Student: The target is an Hpt domain protein from Pseudomonadota: MSIDGFESLLALYRMSLKDSRQRVRRYWEALGSGELAEQEVEATVNDLRSQLHKLAGSAGSYGFDGLGDQARAMERFWMTWLAHSPNRRPGAAQAGRSLDGNYQRLLKMLDDAIAVASQASQAQE

The starting binder is: SKEEPADIEQEFIIALLSILIIAMRDPELAKRLGEEVLEETREAVGPDNEPFIKAEKAFKKGYQEVLALRAARAAAQ

Predicted complex (target, then binder):
Amino acid sequence: MSIDGFESLLALYRMSLKDSRQRVRRYWEALGSGELAEQEVEATVNDLRSQLHKLAGSAGSYGFDGLGDQARAMERFWMTWLAHSPNRRPGAAQAGRSLDGNYQRLLKMLDDAIAVASQASQAQE
Amino acid sequence: SKEEPADIEQEFIIALLSILIIAMRDPELAKRLGEEVLEETREAVGPDNEPFIKAEKAFKKGYQEVLALRAARAAAQ
């Protein structure tokens, strides 16, 4: 006997993780594009930081500790970046390139979490 | 309060999943916690928020299914 309500909640969570992955990727690519006005750069970094903050909180609660830790580390980096004036910090595109390895790990951890949630939602008990 | 829907949806969904797990051992506690989480979220996002309505329906169905599973397990012993 399956618990359809539990599987439905897992499906909703999986969709929310996909949305987060899509938003993180969109913000990251925008920062690397070099096409943002300076005011838009800070808004985009803050939006990225906010997504990372949310991922860190929720992923740790569901037991994806690696994803949560990675998201928190990247959030702290961008919080520090925002705290410096523009003339005392690297440009956002340059900063993002220095974090490309961390970003790719975050995306992989998100993909792994989405796969786990999909497997759970398909399970029949 | 009015918070960003994506934040509330993930933490809210995780809370409901955790409460269903609690219901397997302590249905009374799970009922109280579920009612609190649902009410807090309803106030934050409004009763017409579609993700909230879907999650509420799924949780309530899941809670009743857990009760049925517990009853079936007890009868089989």

Tutor: All structures and binding outcomes here are computed predictions, and none has been measured.

Student: Binder Leu16 rests on target Leu9, binder Lys54 rests on target Leu12, and binder Ala55 grazes both. Would you keep a mutant with Leu16Val, Lys54Val and Ala55Trp?

Tutor: Drop it; predicted binding suffers badly, and no reliable pose emerges. Tryptophan may crowd the target's leucines while the valines reach less far, but the effects can't be separated.

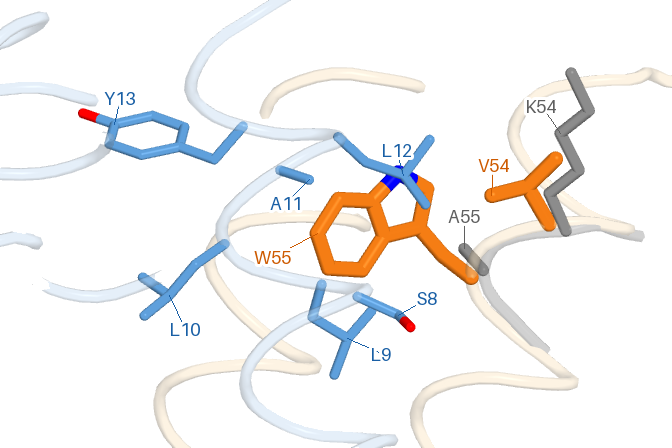
Ala55Trp and Lys54Val are overlaid on the earlier pose near target Leu9 and Leu12, with old side chains gray, new ones orange and target residues blue. Throughout, dashed lines are the polar contacts of just the one model drawn; the description keeps to bonds found in a majority of the models.

Student: Binder Gln10 hydrogen-bonds to target Ser16, Ser20 and Ser58, while the binder's Ile21 meets target Phe6 and its Met24 brushes target Ile3. Any penalty from Gln10Met, Ile21Val and Met24Asn?

Tutor: Yes, a predicted penalty. Met10 keeps the packing but loses the hydrogen bonds, Val21 hardly reaches target Phe6, and Asn24 has no lasting contact. Lost polar and hydrophobic contacts could both matter.

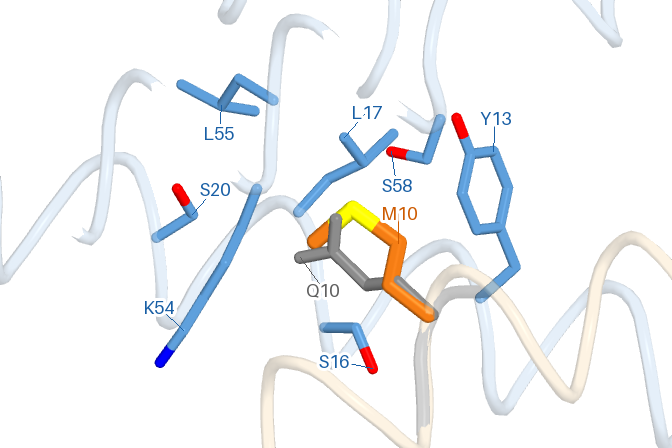
Gln10Met is shown with target Tyr13, Ser16, Ser20 and Ser58.

Student: Binder Ala6 has no regular partner, and its Leu16 and Ala55 lie by target Leu9. Do Ala6Leu, Leu16Tyr and Ala55Leu strengthen or weaken the complex?

Tutor: They are predicted to weaken it greatly, leaving no trustworthy pose. All three add bulk, so crowding is plausible.

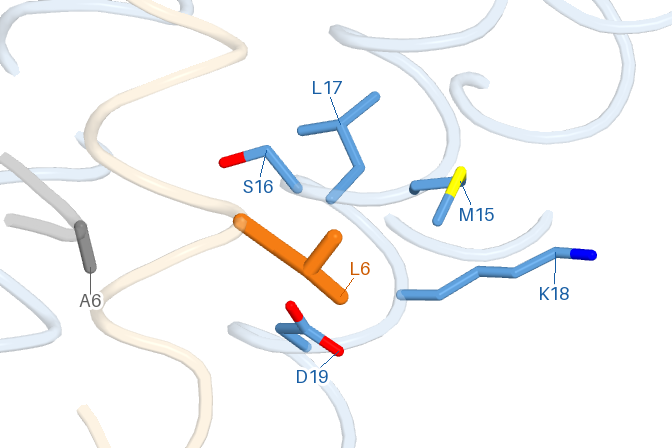
Ala6Leu is overlaid on the earlier pose near target Ser16 and Asp19.

Student: Which way does binding move with Asp7Glu and Gln10Asn? Binder Asp7 has no stable contact, while Gln10 bonds to the target's serines.

Tutor: Sharply downward in the prediction, with no dependable placement. Asparagine keeps the amide but is one carbon shorter and may not reach those serines, though Glu7 could contribute.

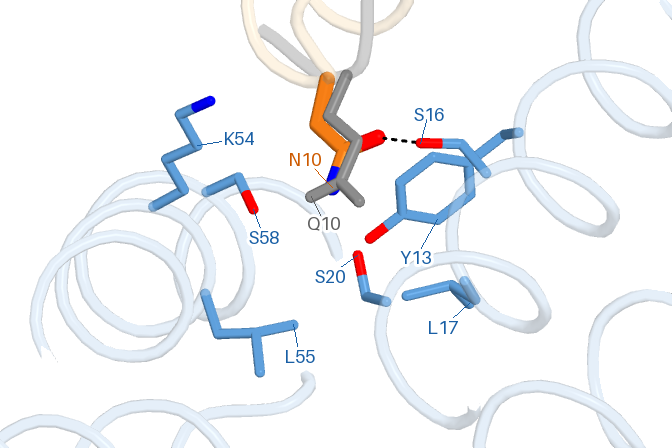
Gln10Asn is shown with target Ser16, Ser20 and Ser58.

Student: Binder Leu17, on the first helix, nestles against target Phe6, Leu9 and Leu10. Would it bind better or worse after Leu17Tyr alone?

Tutor: Far worse, apparently; the prediction finds no convincing complex. This hydrophobic patch probably can't accommodate a rigid ring tipped with a hydroxyl.

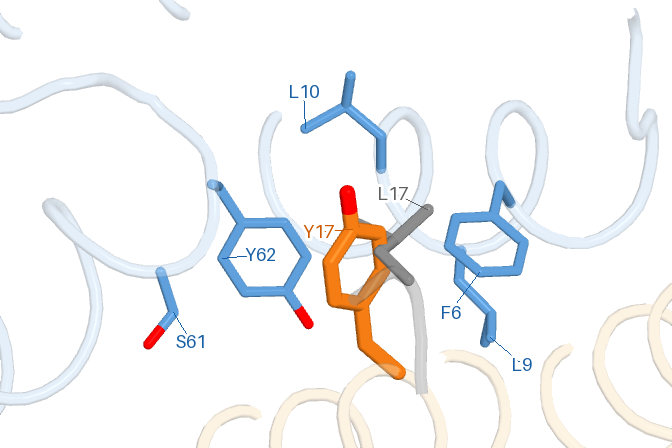
Leu17Tyr is shown with target Phe6, Leu9 and Leu10.

Student: Binder Ile14 contacts target Tyr13, Ser58, Ser61 and Tyr62, binder Leu17 fills that patch, and binder Lys61 forms a salt bridge with target Asp4. Say whether Ile14Ala, Leu17His and Lys61His raise binding.

Tutor: They don't; predicted binding falls steeply and the pose is uncertain. Another polar ring at 17 is suspect, but so are the smaller side chain at 14 and the weakened charge at 61.

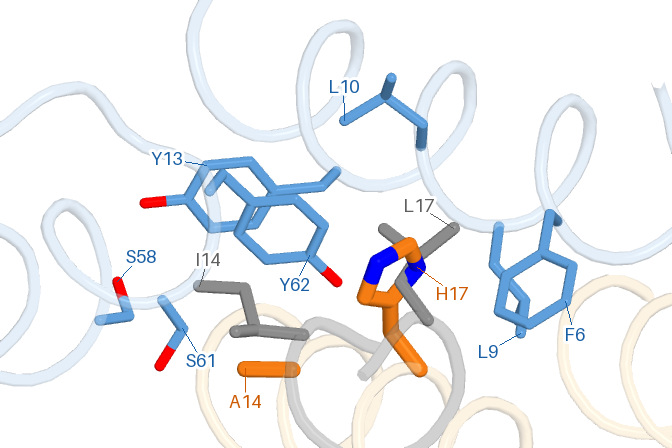
Leu17His and Ile14Ala are shown with target Phe6, Leu9, Tyr13 and Tyr62.

Student: Binder Glu4 has no lasting contact. On its third helix, Gly62 skims target Ile3, Gly5 and Phe6, and Val66 skims target Ile3. Keep or drop Glu4Tyr, Gly62Tyr and Val66Trp?

Tutor: Drop them; computed binding is much poorer, with no credible pose. Glycine may let the helix approach the target closely, which large rings would obstruct.

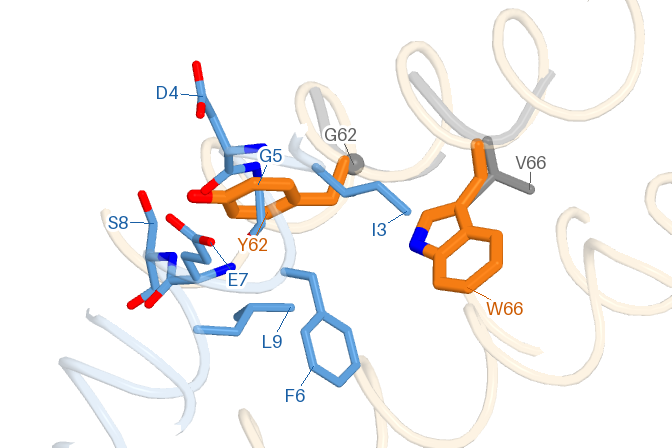
Gly62Tyr and Val66Trp are overlaid on the earlier pose near target Ile3, Gly5 and Phe6.

Student: Binder Ser18 has no consistent contact. Any penalty from Ser18Asp?

Tutor: None; it's a predicted bonus, and this becomes the baseline. Asp18 hydrogen-bonds to target Tyr62, and its carboxylate probably anchors this edge of the interface. Binder Glu11 also gains a salt bridge to target Lys54, although binder Gln10 loses some hydrogen bonds.

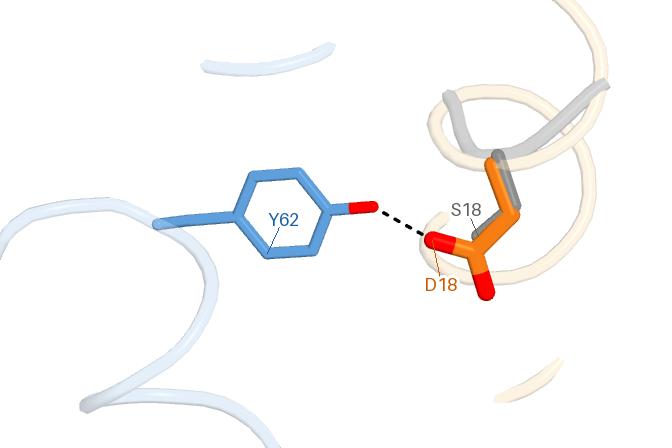
Ser18Asp is shown by target Tyr62, with the old binder overlaid on the new pose.

Student: Binder Glu11 now pairs with target Lys54, binder Ile13 lies on target Leu12 and Tyr13, and binder Leu20 on target Phe6 and Leu9. Do Glu11Gln, Ile13Val and Leu20Ser strengthen or weaken the complex?

Tutor: They weaken the modelled complex severely, and no pose is reliable. Removing a charge and trimming two hydrophobic side chains may cost too much together.

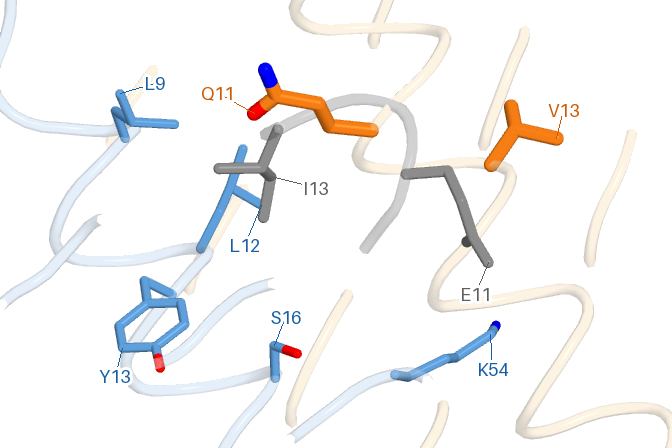
Glu11Gln and Ile13Val are shown with target Leu12, Tyr13 and Lys54.

Student: Binder Glu3 has no steady partner, and binder Leu17 touches target Phe6, Leu9, Leu10 and Tyr62. Which way does binding move with Glu3Asp and Leu17Met?

Tutor: Nowhere much; the prediction stays about flat, so the baseline stands. Asp3 finds no partner, while Met17 keeps leucine's contacts and adds target Tyr13. A flexible hydrophobic chain seems to fit where the rings may not.

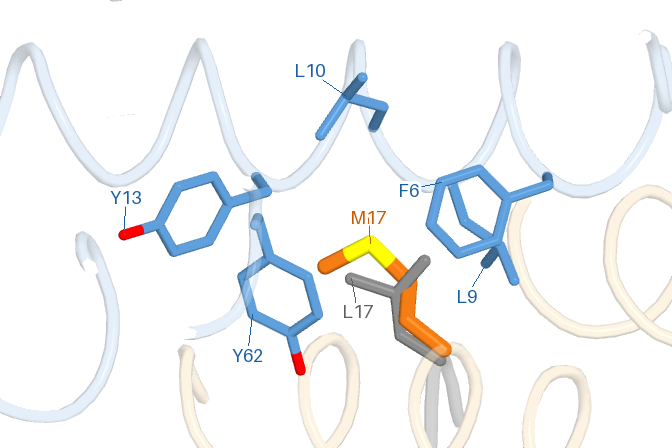
Leu17Met is shown with target Phe6, Leu9, Leu10, Tyr13 and Tyr62.

Student: Binder Gln10 touches target Tyr13 and bonds to target Ser16, and binder Gly62 sits near target Gly5. Better or worse after Gln10Asn and Gly62Met?

Tutor: Much worse, by prediction, without a believable pose. Shortening 10 and enlarging 62 have each accompanied a large loss before, but neither is tested alone.

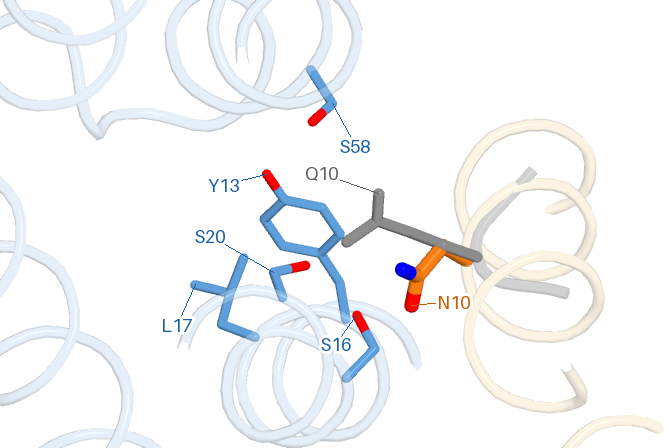
Gln10Asn is overlaid on the earlier pose near target Tyr13, Ser16 and Ser20.

Student: Neither binder Glu3 nor Leu38, on the second helix, holds a target contact. Say whether Glu3Asp and Leu38Ile raise binding.

Tutor: They do in the prediction, and both enter the baseline. Neither new residue contacts the target steadily, so direct contacts don't explain it. Elsewhere, binder Ala6 meets target Asp19 and binder Asp7 gains a salt bridge to target Arg23, perhaps through a small shift in pose.

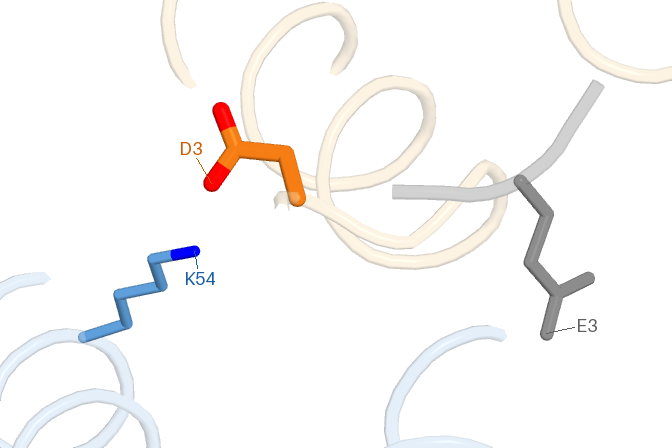
Glu3Asp is shown with target Lys54, with the old binder overlaid on the new pose.

Student: Binder Ala6 now touches target Asp19, and binder Gln10 bonds to target Ser16 and Ser20. Keep or drop Ala6Met and Gln10Glu?

Tutor: Drop them; expected binding suffers. Met6 still touches target Asp19. Glu10 gains a salt bridge to target Arg23 but loses target Ser16, and binder Lys61 loses its bridge to target Asp4. Glutamine may suit the serines because it both donates and accepts hydrogen bonds.

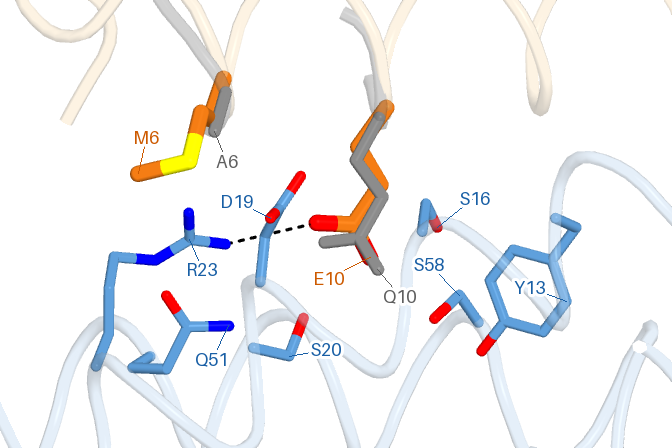
Gln10Glu and Ala6Met are shown with target Ser16, Asp19, Ser20 and Arg23.

Student: Binder Pro5 has no regular contact, binder Ile14 rests on target Tyr13 and Ser58, and binder Lys54 on target Leu12. Any penalty from Pro5Thr, Ile14Val and Lys54Glu?

Tutor: None; a bonus is predicted, and all three join the baseline. Their own contacts are unchanged, but binder Asp3 now touches target Arg23 and forms a salt bridge with target Arg26. Replacing proline might reposition the start of the helix, though no swap can be credited alone.

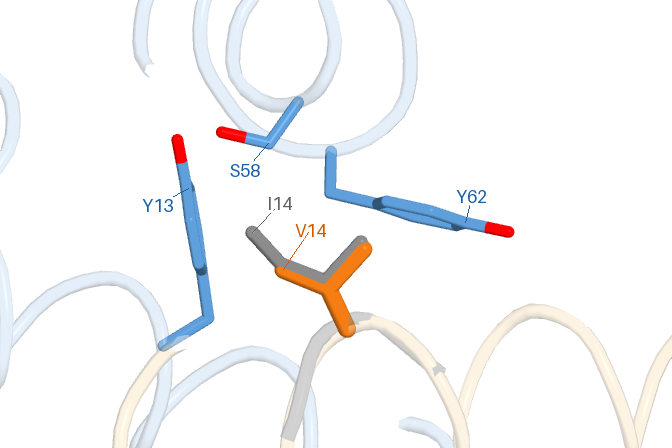
Ile14Val is shown with target Tyr13, Ser58 and Tyr62.

Student: Binder Asp3 meets those arginines, binder Ala6 touches target Asp19, and binder Gly62 skims target Gly5. Do Asp3Gln, Ala6Lys and Gly62Val strengthen or weaken the complex?

Tutor: They weaken it greatly in the model. Gln3 only brushes the arginines, Lys6 touches target Asp19 without a salt bridge, and Val62 presses on target Gly5. The lost charge pair and added bulk at 62 are both plausible causes.

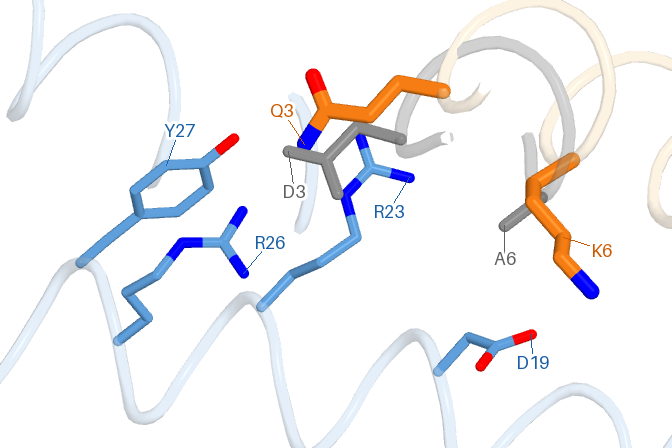
Asp3Gln and Ala6Lys are shown with target Asp19, Arg23 and Arg26.

Student: Binder Glu11 pairs with target Lys54, binder Ala58 rests on target Ser8 and Leu9, and binder Arg73 has no lasting contact. Which way does binding move with Glu11Asp, Ala58Glu and Arg73Glu?

Tutor: Upward, as predicted, making this the baseline. Asp11 keeps the salt bridge, Glu58 keeps its packing and adds a hydrogen bond to target Ser8, and Glu73 stays unpartnered. Binder Asp3 also gains a bridge to target Arg23. The added polar contacts may explain the gain.

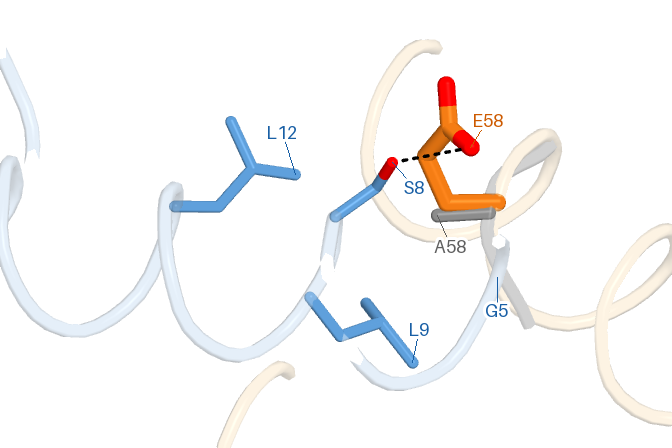
Ala58Glu is shown with target Ser8 and Leu9.

Student: Binder Val14 contacts target Tyr13, Ser58 and Tyr62, binder Met24 lies on target Ile3, and binder Glu54 grazes target Leu12. Better or worse after Val14Ile, Met24Glu and Glu54Lys?

Tutor: Worse, according to the prediction, so the baseline stays. Ile14 loses target Tyr62, Glu24 trades target Ile3 for a faint touch on target Met1, and Lys54 still grazes target Leu12. Binder Asp7 gains a bridge to target Lys54, but binder Asp3 loses its bridge to target Arg23. Reduced hydrophobic packing may contribute.

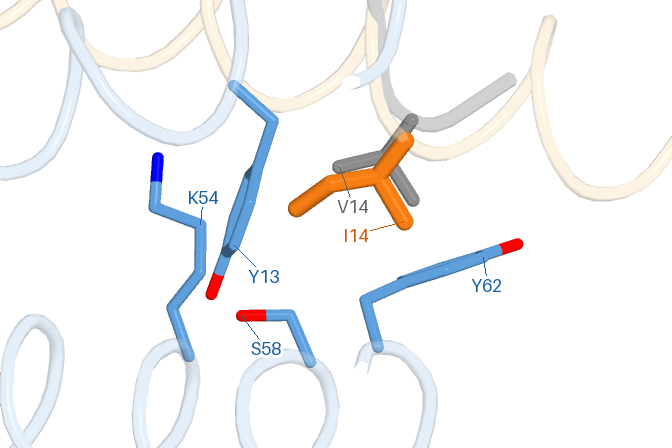
Val14Ile is shown with target Tyr13, Ser58 and Tyr62.

Student: Which design is best overall?

Tutor: The one carrying Glu3Asp, Pro5Thr, Glu11Asp, Ile14Val, Ser18Asp, Leu38Ile, Lys54Glu, Ala58Glu and Arg73Glu. It has a confidently modelled interface and is predicted to bind far better than the start: SKDETADIEQDFIVALLDILIIAMRDPELAKRLGEEVIEETREAVGPDNEPFIEAEKEFKKGYQEVLALRAAEAAAQ

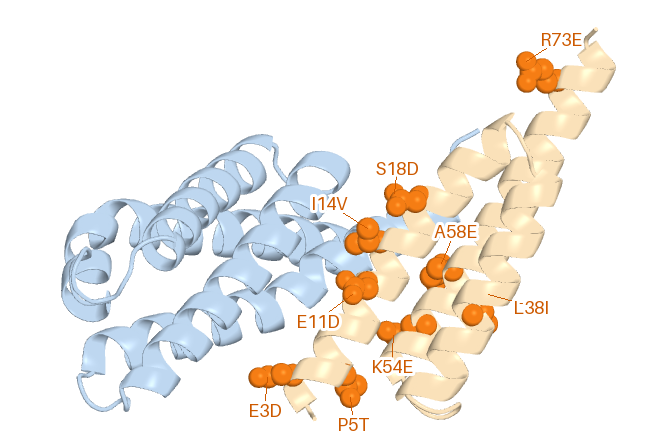
The final complex shows the target in pale blue and the binder in pale orange, with side chains that differ from the start as orange spheres.

Student: What does this target want from a binder?

Tutor: The predictions favor a first helix with aliphatic side chains at 13, 14, 16, 17, 20 and 21, covering target Phe6, Leu9, Leu10, Leu12, Tyr13 and Tyr62. Binder Met24, Val66 and Leu69 extend that cover to target Ile3.

Around this core, they favor acidic binder residues at 3, 7 and 11 facing target Arg23, Arg26 and Lys54. Binder Gln10 serves target Ser16 and Ser20, binder Asp18 bonds to target Tyr62, and binder Glu58 to target Ser8. Binder Glu65 holds the backbone of target Asp4 and Gly5.

They disfavor rings at binder position 17, replacing Gln10, bulk at 55 or 62, and polar substitutes at 20 or 24. Only Ser18Asp and Leu17Tyr are tested singly, so the other preferences are inferred from combined swaps.